# Reading an antibody interface on a DUF2249 protein

The surface covered by this antibody Fv is a stretch of β-strands rich in aromatic and aliphatic side chains, with a few charged residues, neighbouring loops and both ends of the chain. It belongs to a DUF2249 domain-containing protein from a Flavobacteriales bacterium.

Target sequence: MALAFKRVDIRGLSSKLATEKLVSSLNNRKKDEPLWLIDDKEPLDCYAYLIQENYLFETFIMSSREYRVFVGWSYN

Starting antibody: VH: QVQLVQSGAEVKKPGSSVKVSCKASGGNFRNYGISWVRQAPGQGLEWMGGIEPILDKTNYAQKFQGRVTITADESTSTAYMELSSLRSEDTAVYYCARHLLFIYIFKFWGQGTLVTVSS VL: DIVMTQSPDSLAVSLGERATINCKSSQSLLDSSLDLNLLAWYQQKPGQPPKLLIYWASIRHSGVPDRFSGSGSGTDFTLTISSLQAEDVAVYYCQQALTTPLTFGQGTKVEIK

Folding the sequences together gives this model.
């Protein structure tokens, strides 16, 4: 079965807009839909939000200009 | 530090069942998938199935459908694999392995559980 | 089911020489939505569980020596050990991660010549 995921591209966005896009995407994703955050740098403000809200995430560095962040679910 | 610790070796008679446990440390248990992979003596690796606890989702290889049941207990951070109607060809080392949901890259493996089926 | 075929079944290589293992899948492992080839390589020594070496065809897992590299795309993939060391004697497996049931190659045993 092929992977199903939500891709959220934040390249070129300010830290504020990137975080707002991430939050909106997390609130609107389907239950069985992992989220991939795509940026050309390490998205530190997005990490701050994910840590604050207790989300599992893992960053995969594809190149010096391509970061892919897997975002799981908030752990309670 | 992530560790997957499996239950001990078992000797079983044909026709019986075995249930192997896999206790995961390191937190976030329900965010991860657990797969079960077996290896008969001198043979290669064979995926049996897996569970994604946060989604209440299990998948089984067709070969094991009807004989394997994979479950998880979030309160103890433990996954289980039960194989029924055992035959001698089910003699193998059974591994659990952990991965991110739908990203089937097995970074962490249990130590393995030898199950021997003999009359 | 995606069939994974490795070649050769066994390989003897002198210390310090290059070892090359091929893996062929019965269908493309390219996931177009991720733009990734969903192929992993594992090393297994006797009495031990498999150990991840390479994922997504070419990304080296943390702690894996840089003499290990993966390449290829679509249906044809290669694991290369650029300078074989004594501790590299093991069985190597490729694994497709595209669809369930997940499947492994039959394994390639690497020995010192």
């Amino acid at each position: 079965m092929a992977l199903a995921f939500k891709r959220v591209d934040i390249r070129g966005l300010s830290s504020k807009l990137a975080t707002e896009k991430l939050v909106s995407s997390l609130n609107n994703r389907k239950k069985d839909e992992p989220l991939w955050l795509i940026d050309d740098k390490e998205p530190l403000d997005c990490y701050a939000y994910l840590i604050q809200e207790n989300y599992l995430f893992e960053t995969f560095i594809m190149s010096s200009r391509e970061y892919r962040v897997f975002v799981g679910w908030s752990y309670n | 530090q992530v560790q997957l610790v499996q239950s001990g070796a078992e000797v079983k008679k044909p026709g019986s069942s075995v249930k192997v446990s896999c206790k995961a440390s390191g937190g976030n248990f329900r965010n991860y998938g657990i797969s079960w992979v077996r290896q008969a003596p001198g043979q290669g690796l064979e995926w049996m199935g897996g569970i994604e606890p946060i989604l209440d989702k299990t998948n089984y290889a067709q070969k094991f459908q009807g004989r394997v049941t994979i479950t998880a207990d979030e309160s103890t951070s433990t996954a289980y694999m039960e194989l029924s109607s055992l035959r001698s060809e089910d003699t193998a080392v059974y591994y659990c392995a952990r991965h991110l949901l739908f990203i089937y890259i097995f970074k962490f493996w249990g130590q393995g559980t030898l199950v021997t089926v003999s009359s | 089911d995606i069939v994974m075929t490795q070649s050769p079944d066994s390989l003897a290589v002198s210390l310090g020489e290059r070892a090359t293992i091929n893996c062929k899948s019965s269908q493309s492992l390219l996931d177009s939505s991720l733009d990734l080839n969903l192929l992993a390589w594992y090393q297994q020594k006797p009495g031990q569980p498999p150990k991840l070496l390479i994922y997504w065809a070419s990304i080296r897992h943390s702690g894996v020596p840089d003499r290990f590299s993966g390449s290829g795309s679509g249906t044809d993939f290669t694991l290369t050990i650029s300078s074989l060391q004594a501790e590299d004697v093991a069985v190597y497996y490729c694994q497709q991660a595209l669809t369930t049931p997940l499947t492994f190659g039959q394994g390639t045993k690497v020995e010192i010549k």

All structures here are modelled, and every effect on binding is predicted from them rather than measured. Antibody residues carry H: or L: for the heavy or light chain, while target residues have no prefix. Numbering runs sequentially along each chain and follows no antibody scheme. Each variant is made from the template, the best design so far.

## 1. H:L101W + L:D31L + L:S33M

In CDR-H3, H:L101 rests on W73. In CDR-L1, L:D31 grazes L3 and L:S33 has no lasting contact. Are these substitutions predicted to help, hurt or be neutral?

They hurt, and the template stays. The tryptophan reaches P34 and F70 as well as W73, and the methionine meets F5, but H:N31 stops packing against W73. The larger ring may disturb the fit there, though any of the three could be responsible.

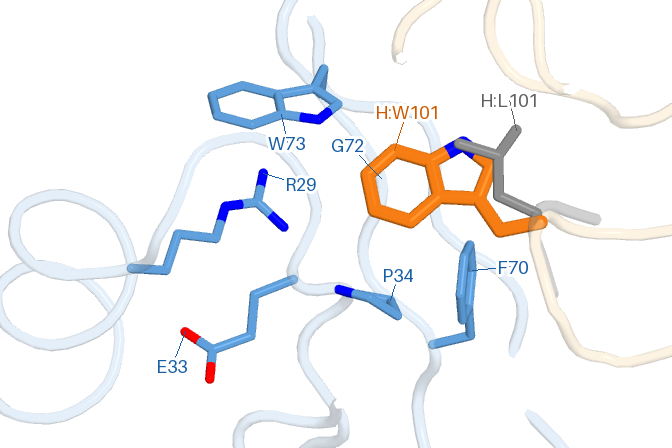
H:L101W is shown near P34, F70 and W73, with the old side chain gray, the new one orange and target residues blue. In every panel, a dashed line is a polar contact in that particular model; the text counts only contacts that most of the models share.

## 2. L:L98I

L:L98, in CDR-L3, only brushes M1 and A2. In which direction, if any, does predicted binding move with isoleucine?

It hardly moves, and the template is kept. Isoleucine makes no persistent contact, which suggests that the leucine contributes little at this edge.

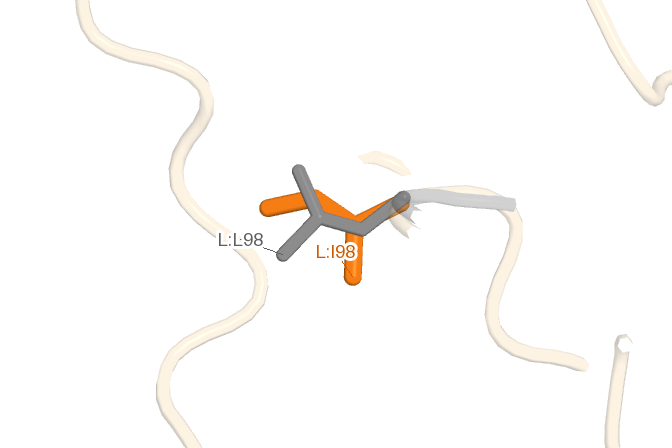
L:L98I is shown with no target residue close enough to draw.

## 3. H:R30S + H:L100F

H:R30 of CDR-H1 lies against Y75, and H:L100 of CDR-H3 against E58, F60 and F70. Does this pair improve predicted binding?

No, it is roughly neutral and is not carried forward. Serine nearly loses Y75, while phenylalanine keeps E58 and F70 and trades F60 for L56 and F57. Other contacts come and go, so gains and losses may cancel.

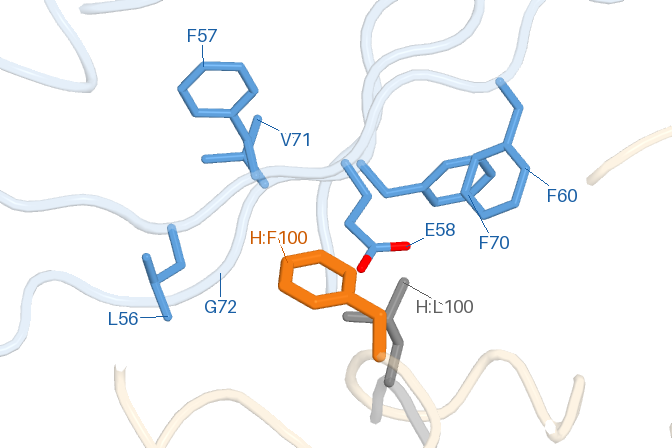
H:L100F is shown with L56, F57, E58, F60 and F70.

## 4. L:L36R + L:T100N

L:L36 of CDR-L1 leans on R68, while L:T100 of CDR-L3 has no regular partner on the target. Would you expect help, harm or neither?

The prediction is harm, so both are dropped. Asparagine touches M1. Arginine meets M62 and forms a salt bridge with E66, but it also sits close to the positive R68, and that repulsion may outweigh the bridge.

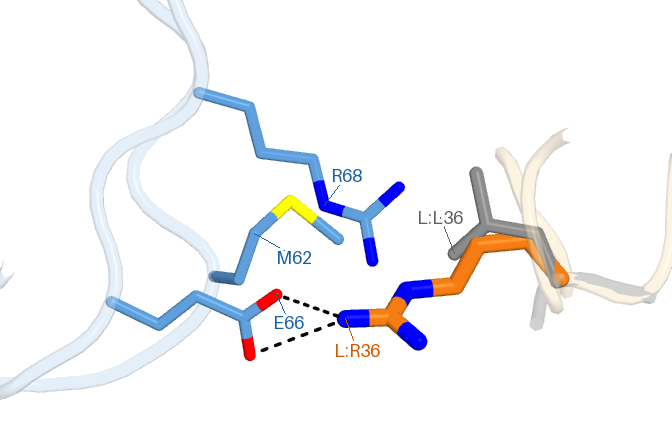
L:L36R is shown with M62, E66 and R68.

## 5. H:E52F + H:L101I + L:L34Y

H:E52 of CDR-H2 has no stable contact, and H:L101 rests on W73. L:L34 of CDR-L1 touches F5 and W36 and hydrogen-bonds to R68 through its own backbone. Which way does predicted binding go?

It goes upward, and this variant becomes the template. Tyrosine keeps the leucine's contacts, adds packing with L3 and R7, and hydrogen-bonds to the backbone of L3 and F5. H:I101 stays on W73, and H:F52 finds no consistent partner. A ring with a polar tip plausibly suits this mix of hydrophobic side chains and exposed backbone, but no substitution can be credited alone.

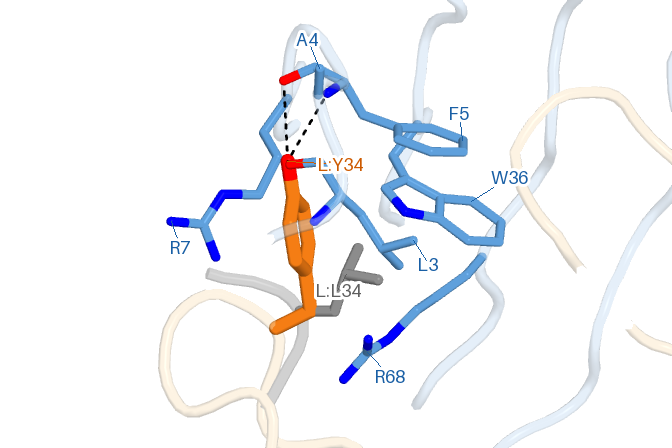
L:L34Y is shown with L3, F5, R7, W36 and R68.

## 6. H:N31Y + H:L55M + L:T100I

H:N31 of CDR-H1 contacts L56 and W73 and hydrogen-bonds to the W73 backbone. H:L55 of CDR-H2 touches D32 and W73, while L:T100 is unengaged. Does this variant improve predicted binding?

No, it makes it far worse and is discarded. Tyrosine lies on W73 and Y75 but gives up L56 and the hydrogen bond. Methionine keeps only D32, and L:I100 gains nothing. A poorer grip around W73 is a likely cause.

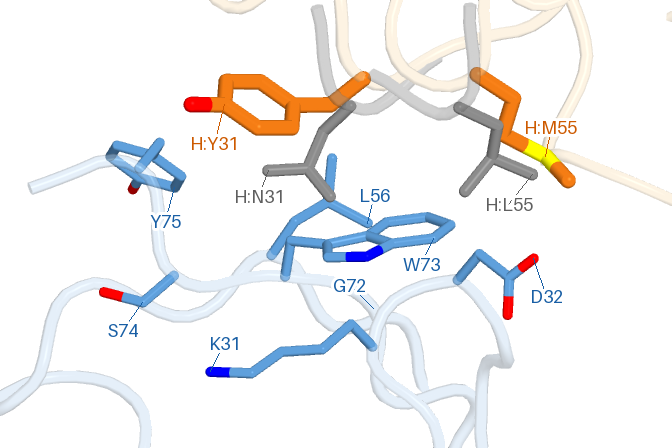
H:N31Y + H:L55M is shown with D32, L56, W73 and Y75.

## 7. H:L55I + L:I59W + L:T100G

H:L55 spans D32 and W73, L:I59 of CDR-L2 sits on M62, and L:T100 has no firm contact. How would you rate the predicted effect: helpful, harmful or neutral?

It is harmful, and the template stands. Isoleucine keeps both partners, tryptophan adds I61 to M62, and glycine skims M1. Apart from H:N28 slipping off L56, the contacts offer little explanation.

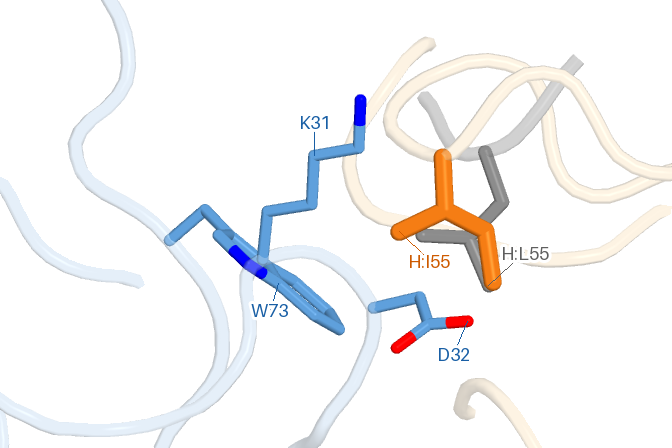
H:L55I is shown with K31, D32 and W73.

## 8. H:I101Y + L:D31Y

H:I101 touches W73, and in this template L:D31 hydrogen-bonds to the backbone of L3. In which direction do two tyrosines take predicted binding?

They take it sharply downward, and neither is kept. Both preserve the old contacts, and L:Y31 adds packing with L3. However, H:N28 loses its packing with L56, as does H:N31 with W73. As in variant 1, a large ring at H:101 may unsettle CDR-H1.

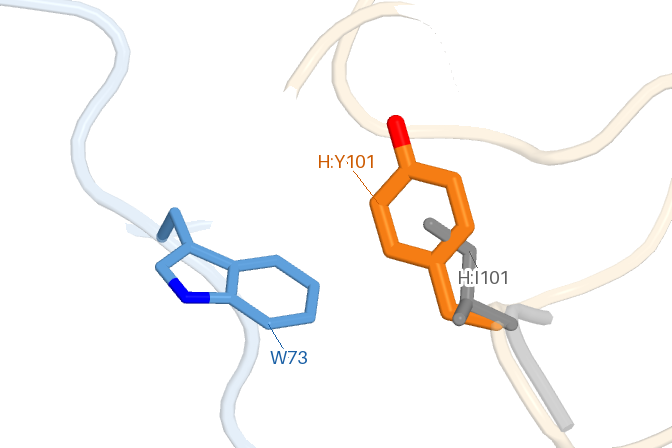
H:I101Y is shown with W73.

## 9. H:I103D + L:Y34R

H:I103 of CDR-H3 nestles against F5, W36 and F70. L:Y34 covers L3, F5, R7 and W36, with hydrogen bonds to L3, F5 and R68. Does this pair improve predicted binding?

No, it makes it much worse, so the template stays. Aspartate loses hold of the target, and arginine retains only F5 and the backbone bond to R68. Charged groups are probably poor replacements on this aromatic patch, where burying them would cost their hydration.

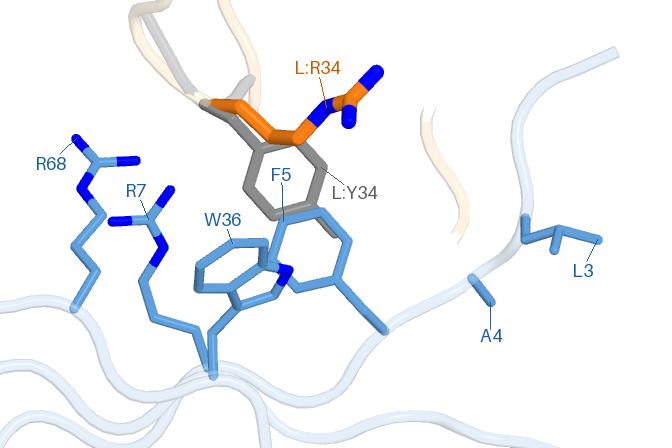
L:Y34R is shown with L3, F5, R7, W36 and R68.

## 10. L:S33E

The backbone of L:S33 now hydrogen-bonds to R7. Is glutamate predicted to help, hurt or be neutral?

It is about neutral, and serine remains. The same bond persists, and no salt bridge with R7 appears. Because the contact uses the backbone, the side chain probably matters little to it.

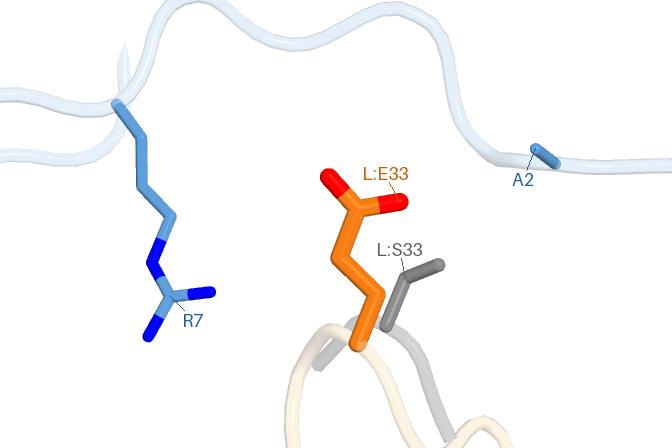
L:S33E is shown with A2 and R7.

## 11. H:Y32F + H:I103Y

H:Y32 of CDR-H1 rests on L56, and H:I103 on F5, W36 and F70. Which way, if any, does predicted binding shift?

It falls steeply, and the variant is set aside. Phenylalanine still meets L56, but H:Y103 makes no sustained contact. Together with variant 9, this suggests that the aromatic patch prefers a compact aliphatic group at H:103, although neither variant changes that position alone.

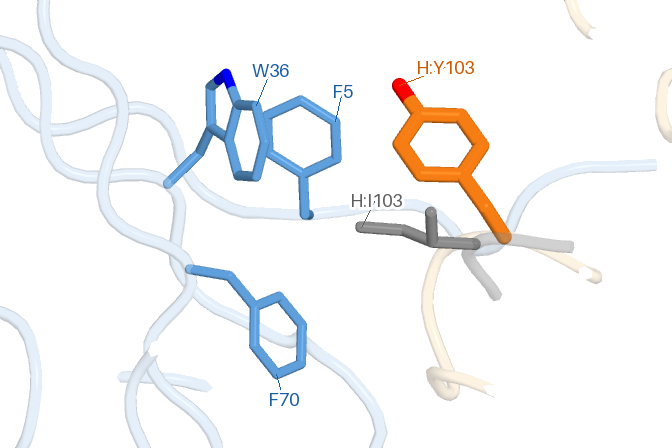
H:I103Y is shown with F5, W36 and F70.

## 12. H:L55N

H:L55 lies against both D32 and W73. Does asparagine, similar in size but polar, improve predicted binding?

No, it makes it worse, and leucine stays. Asparagine hydrogen-bonds to D32 but leaves W73, while H:R30 gains a bond to the S74 backbone. These bonds must compete with water and apparently fail to repay the lost packing.

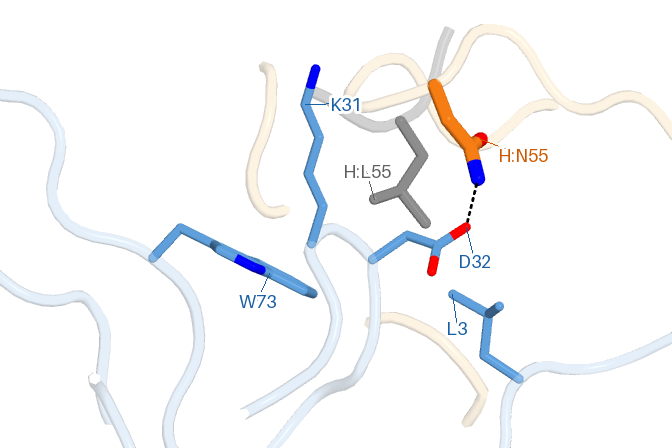
H:L55N is shown with K31, D32 and W73.

## 13. H:I101W + L:L36Y

H:I101 contacts W73, while L:L36 now only grazes L3, M62 and R68. Should these substitutions be expected to help, hurt or change nothing?

They are predicted to hurt badly and are dropped. Tryptophan adds L3, P34 and F70. Tyrosine lies against M62, E66 and R68 and hydrogen-bonds to E66. Yet H:L55 loses W73, L:W56 loses F60, and L:Y34 loses its bond to F5. The added bulk seems to displace more useful contacts.

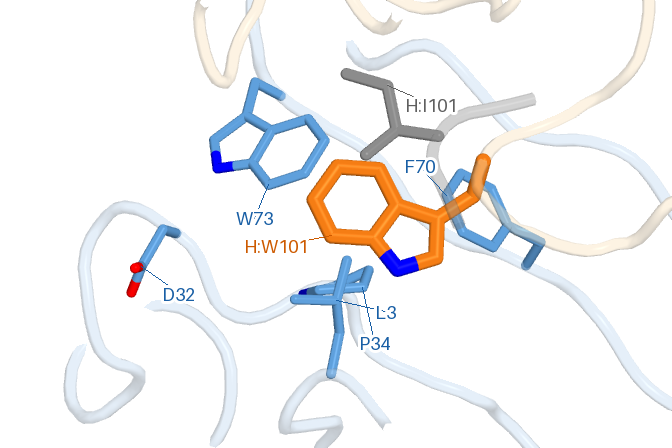
H:I101W is shown with L3, P34, F70 and W73.

## 14. H:N31F + H:L55F + L:Y34T

H:N31 touches L56 and bonds to the W73 backbone, H:L55 spans D32 and W73, and L:Y34 engages L3, F5, R7, W36 and R68. In which direction does predicted binding move?

It moves downward, leaving the template unchanged. Both phenylalanines keep the old packing, and H:F31 adds S74 and Y75 but lacks the hydrogen bond. Threonine retains only the backbone bond to R68. These losses probably outweigh the gains, which include a salt bridge between L:D35 and R7.

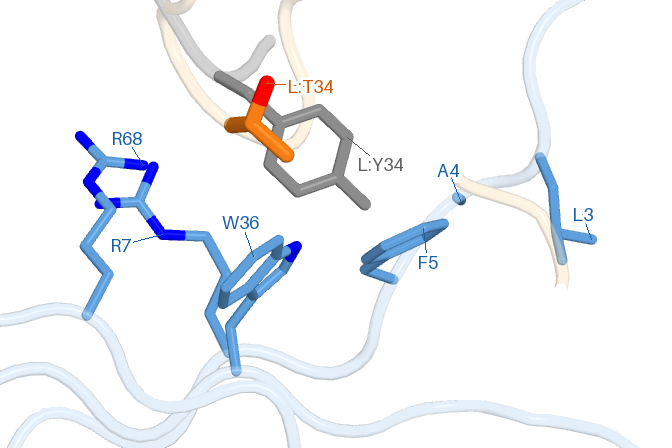
L:Y34T is shown with L3, F5, R7, W36 and R68.

## 15. H:Y32F + H:L55P + H:F102P

H:Y32 meets L56, H:L55 meets D32 and W73, and H:F102 of CDR-H3 meets F5 and P34. Does this variant improve predicted binding?

No, it makes it far worse and is not kept. H:F32 loses L56, H:P55 loses W73, and H:P102 settles on L3, F5 and F70 while H:I103 loses F70. Prolines restrict the backbone and may distort both loops, but their effects cannot be separated here.

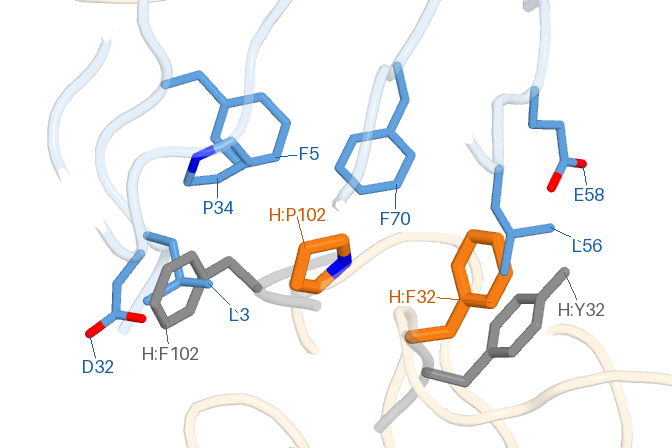
H:F102P + H:Y32F is shown with L3, F5, P34, L56 and F70.

## 16. H:F102G

Glycine removes the side chain of H:F102, which sits against F5 and P34. Is that predicted to help, hurt or be neutral?

It helps, and this variant becomes the template. Glycine only brushes L3 and F5, but H:F52 now packs against L3. Removing the ring may relieve crowding or let the loop bend more favorably, a freedom that proline would not offer.

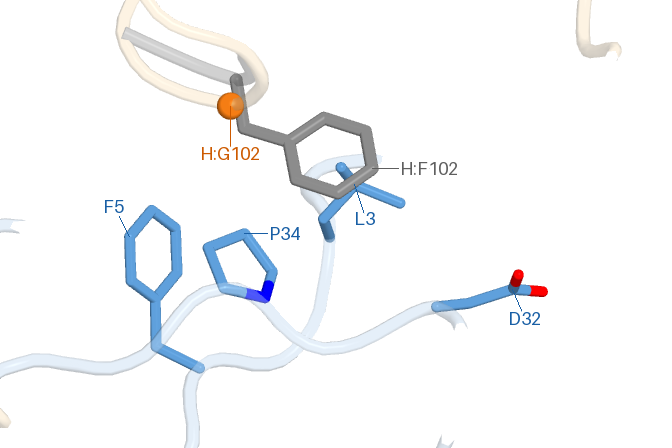
H:F102G is shown with L3, F5, D32 and P34.

## 17. L:W56V

L:W56 of CDR-L2 lies across W36, F60 and M62. Which way does predicted binding go with valine?

It drops a long way, so tryptophan stays. The variant cannot be placed reliably on the target, which leaves its contacts unknown. Valine is presumably too small to bridge these hydrophobic residues.

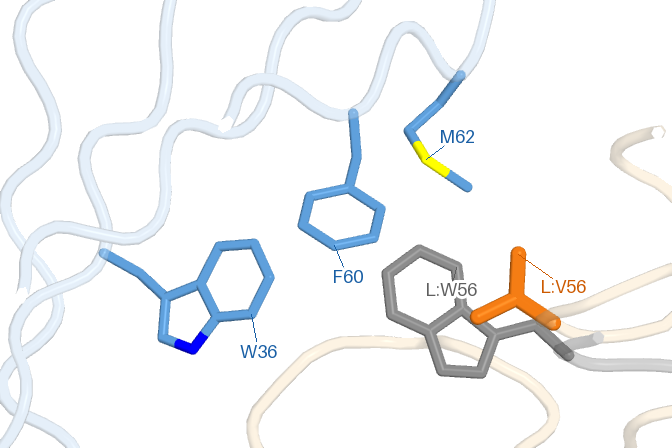
L:W56V is shown with W36, F60 and M62.

## 18. H:N28M + L:N37I

H:N28 of CDR-H1 makes only glancing contact with L56 and Y75, and L:N37 of CDR-L1 has none that lasts. Does this pair improve predicted binding?

Yes, and both enter the template. Methionine packs against L56 and Y75, while isoleucine remains unengaged. Elsewhere, H:I103 gains F60 and L:Y34 gains R7, though H:N31 loses its packing with W73. A flexible nonpolar side chain plausibly suits H:28, but an indirect contribution from L:I37 is also possible.

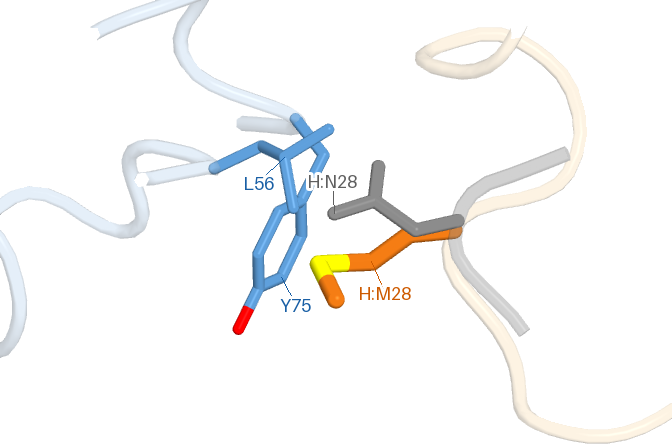
H:N28M is shown with L56 and Y75.

## What the target wants from a binder

Variant 18 is the best design overall, with predicted binding far better than that of the start and a confidently modelled interface. It carries H:N28M + H:E52F + H:L101I + H:F102G + L:L34Y + L:N37I.

Final antibody: VH: QVQLVQSGAEVKKPGSSVKVSCKASGGMFRNYGISWVRQAPGQGLEWMGGIFPILDKTNYAQKFQGRVTITADESTSTAYMELSSLRSEDTAVYYCARHLIGIYIFKFWGQGTLVTVSS VL: DIVMTQSPDSLAVSLGERATINCKSSQSLLDSSYDLILLAWYQQKPGQPPKLLIYWASIRHSGVPDRFSGSGSGTDFTLTISSLQAEDVAVYYCQQALTTPLTFGQGTKVEIK

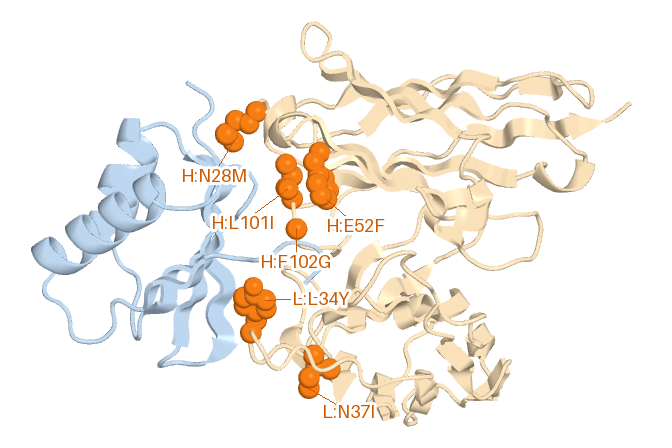
The final complex is shown with the target pale blue, the antibody pale orange and the side chains that differ from the start as orange spheres.

The predictions favor well-fitted hydrophobic cover over F5, W36, F60, M62 and F70. That means a broad aromatic ring at L:56, a compact aliphatic side chain at H:103, and tyrosine at L:34, which also bonds to the target's backbone. Alongside them, H:L100 packs against F60 and F70, and H:K107 forms a salt bridge with E58 that no substitution tests directly.

Around W73, they favor leucine at H:55, a modest aliphatic residue at H:101, and asparagine at H:31 for its hydrogen bond. Methionine at H:28 appears to suit L56 and Y75, and glycine is preferred to phenylalanine at H:102. The evidence is clearest for L:56, H:55 and H:102, each of which is changed alone. The other preferences are inferred from combined substitutions.

The predictions argue against large rings at H:101 or H:31, charge on the aromatic patch, a positive residue beside R68, and shrinking L:W56. On this surface, extra contacts seem worth little if they displace those that already fit.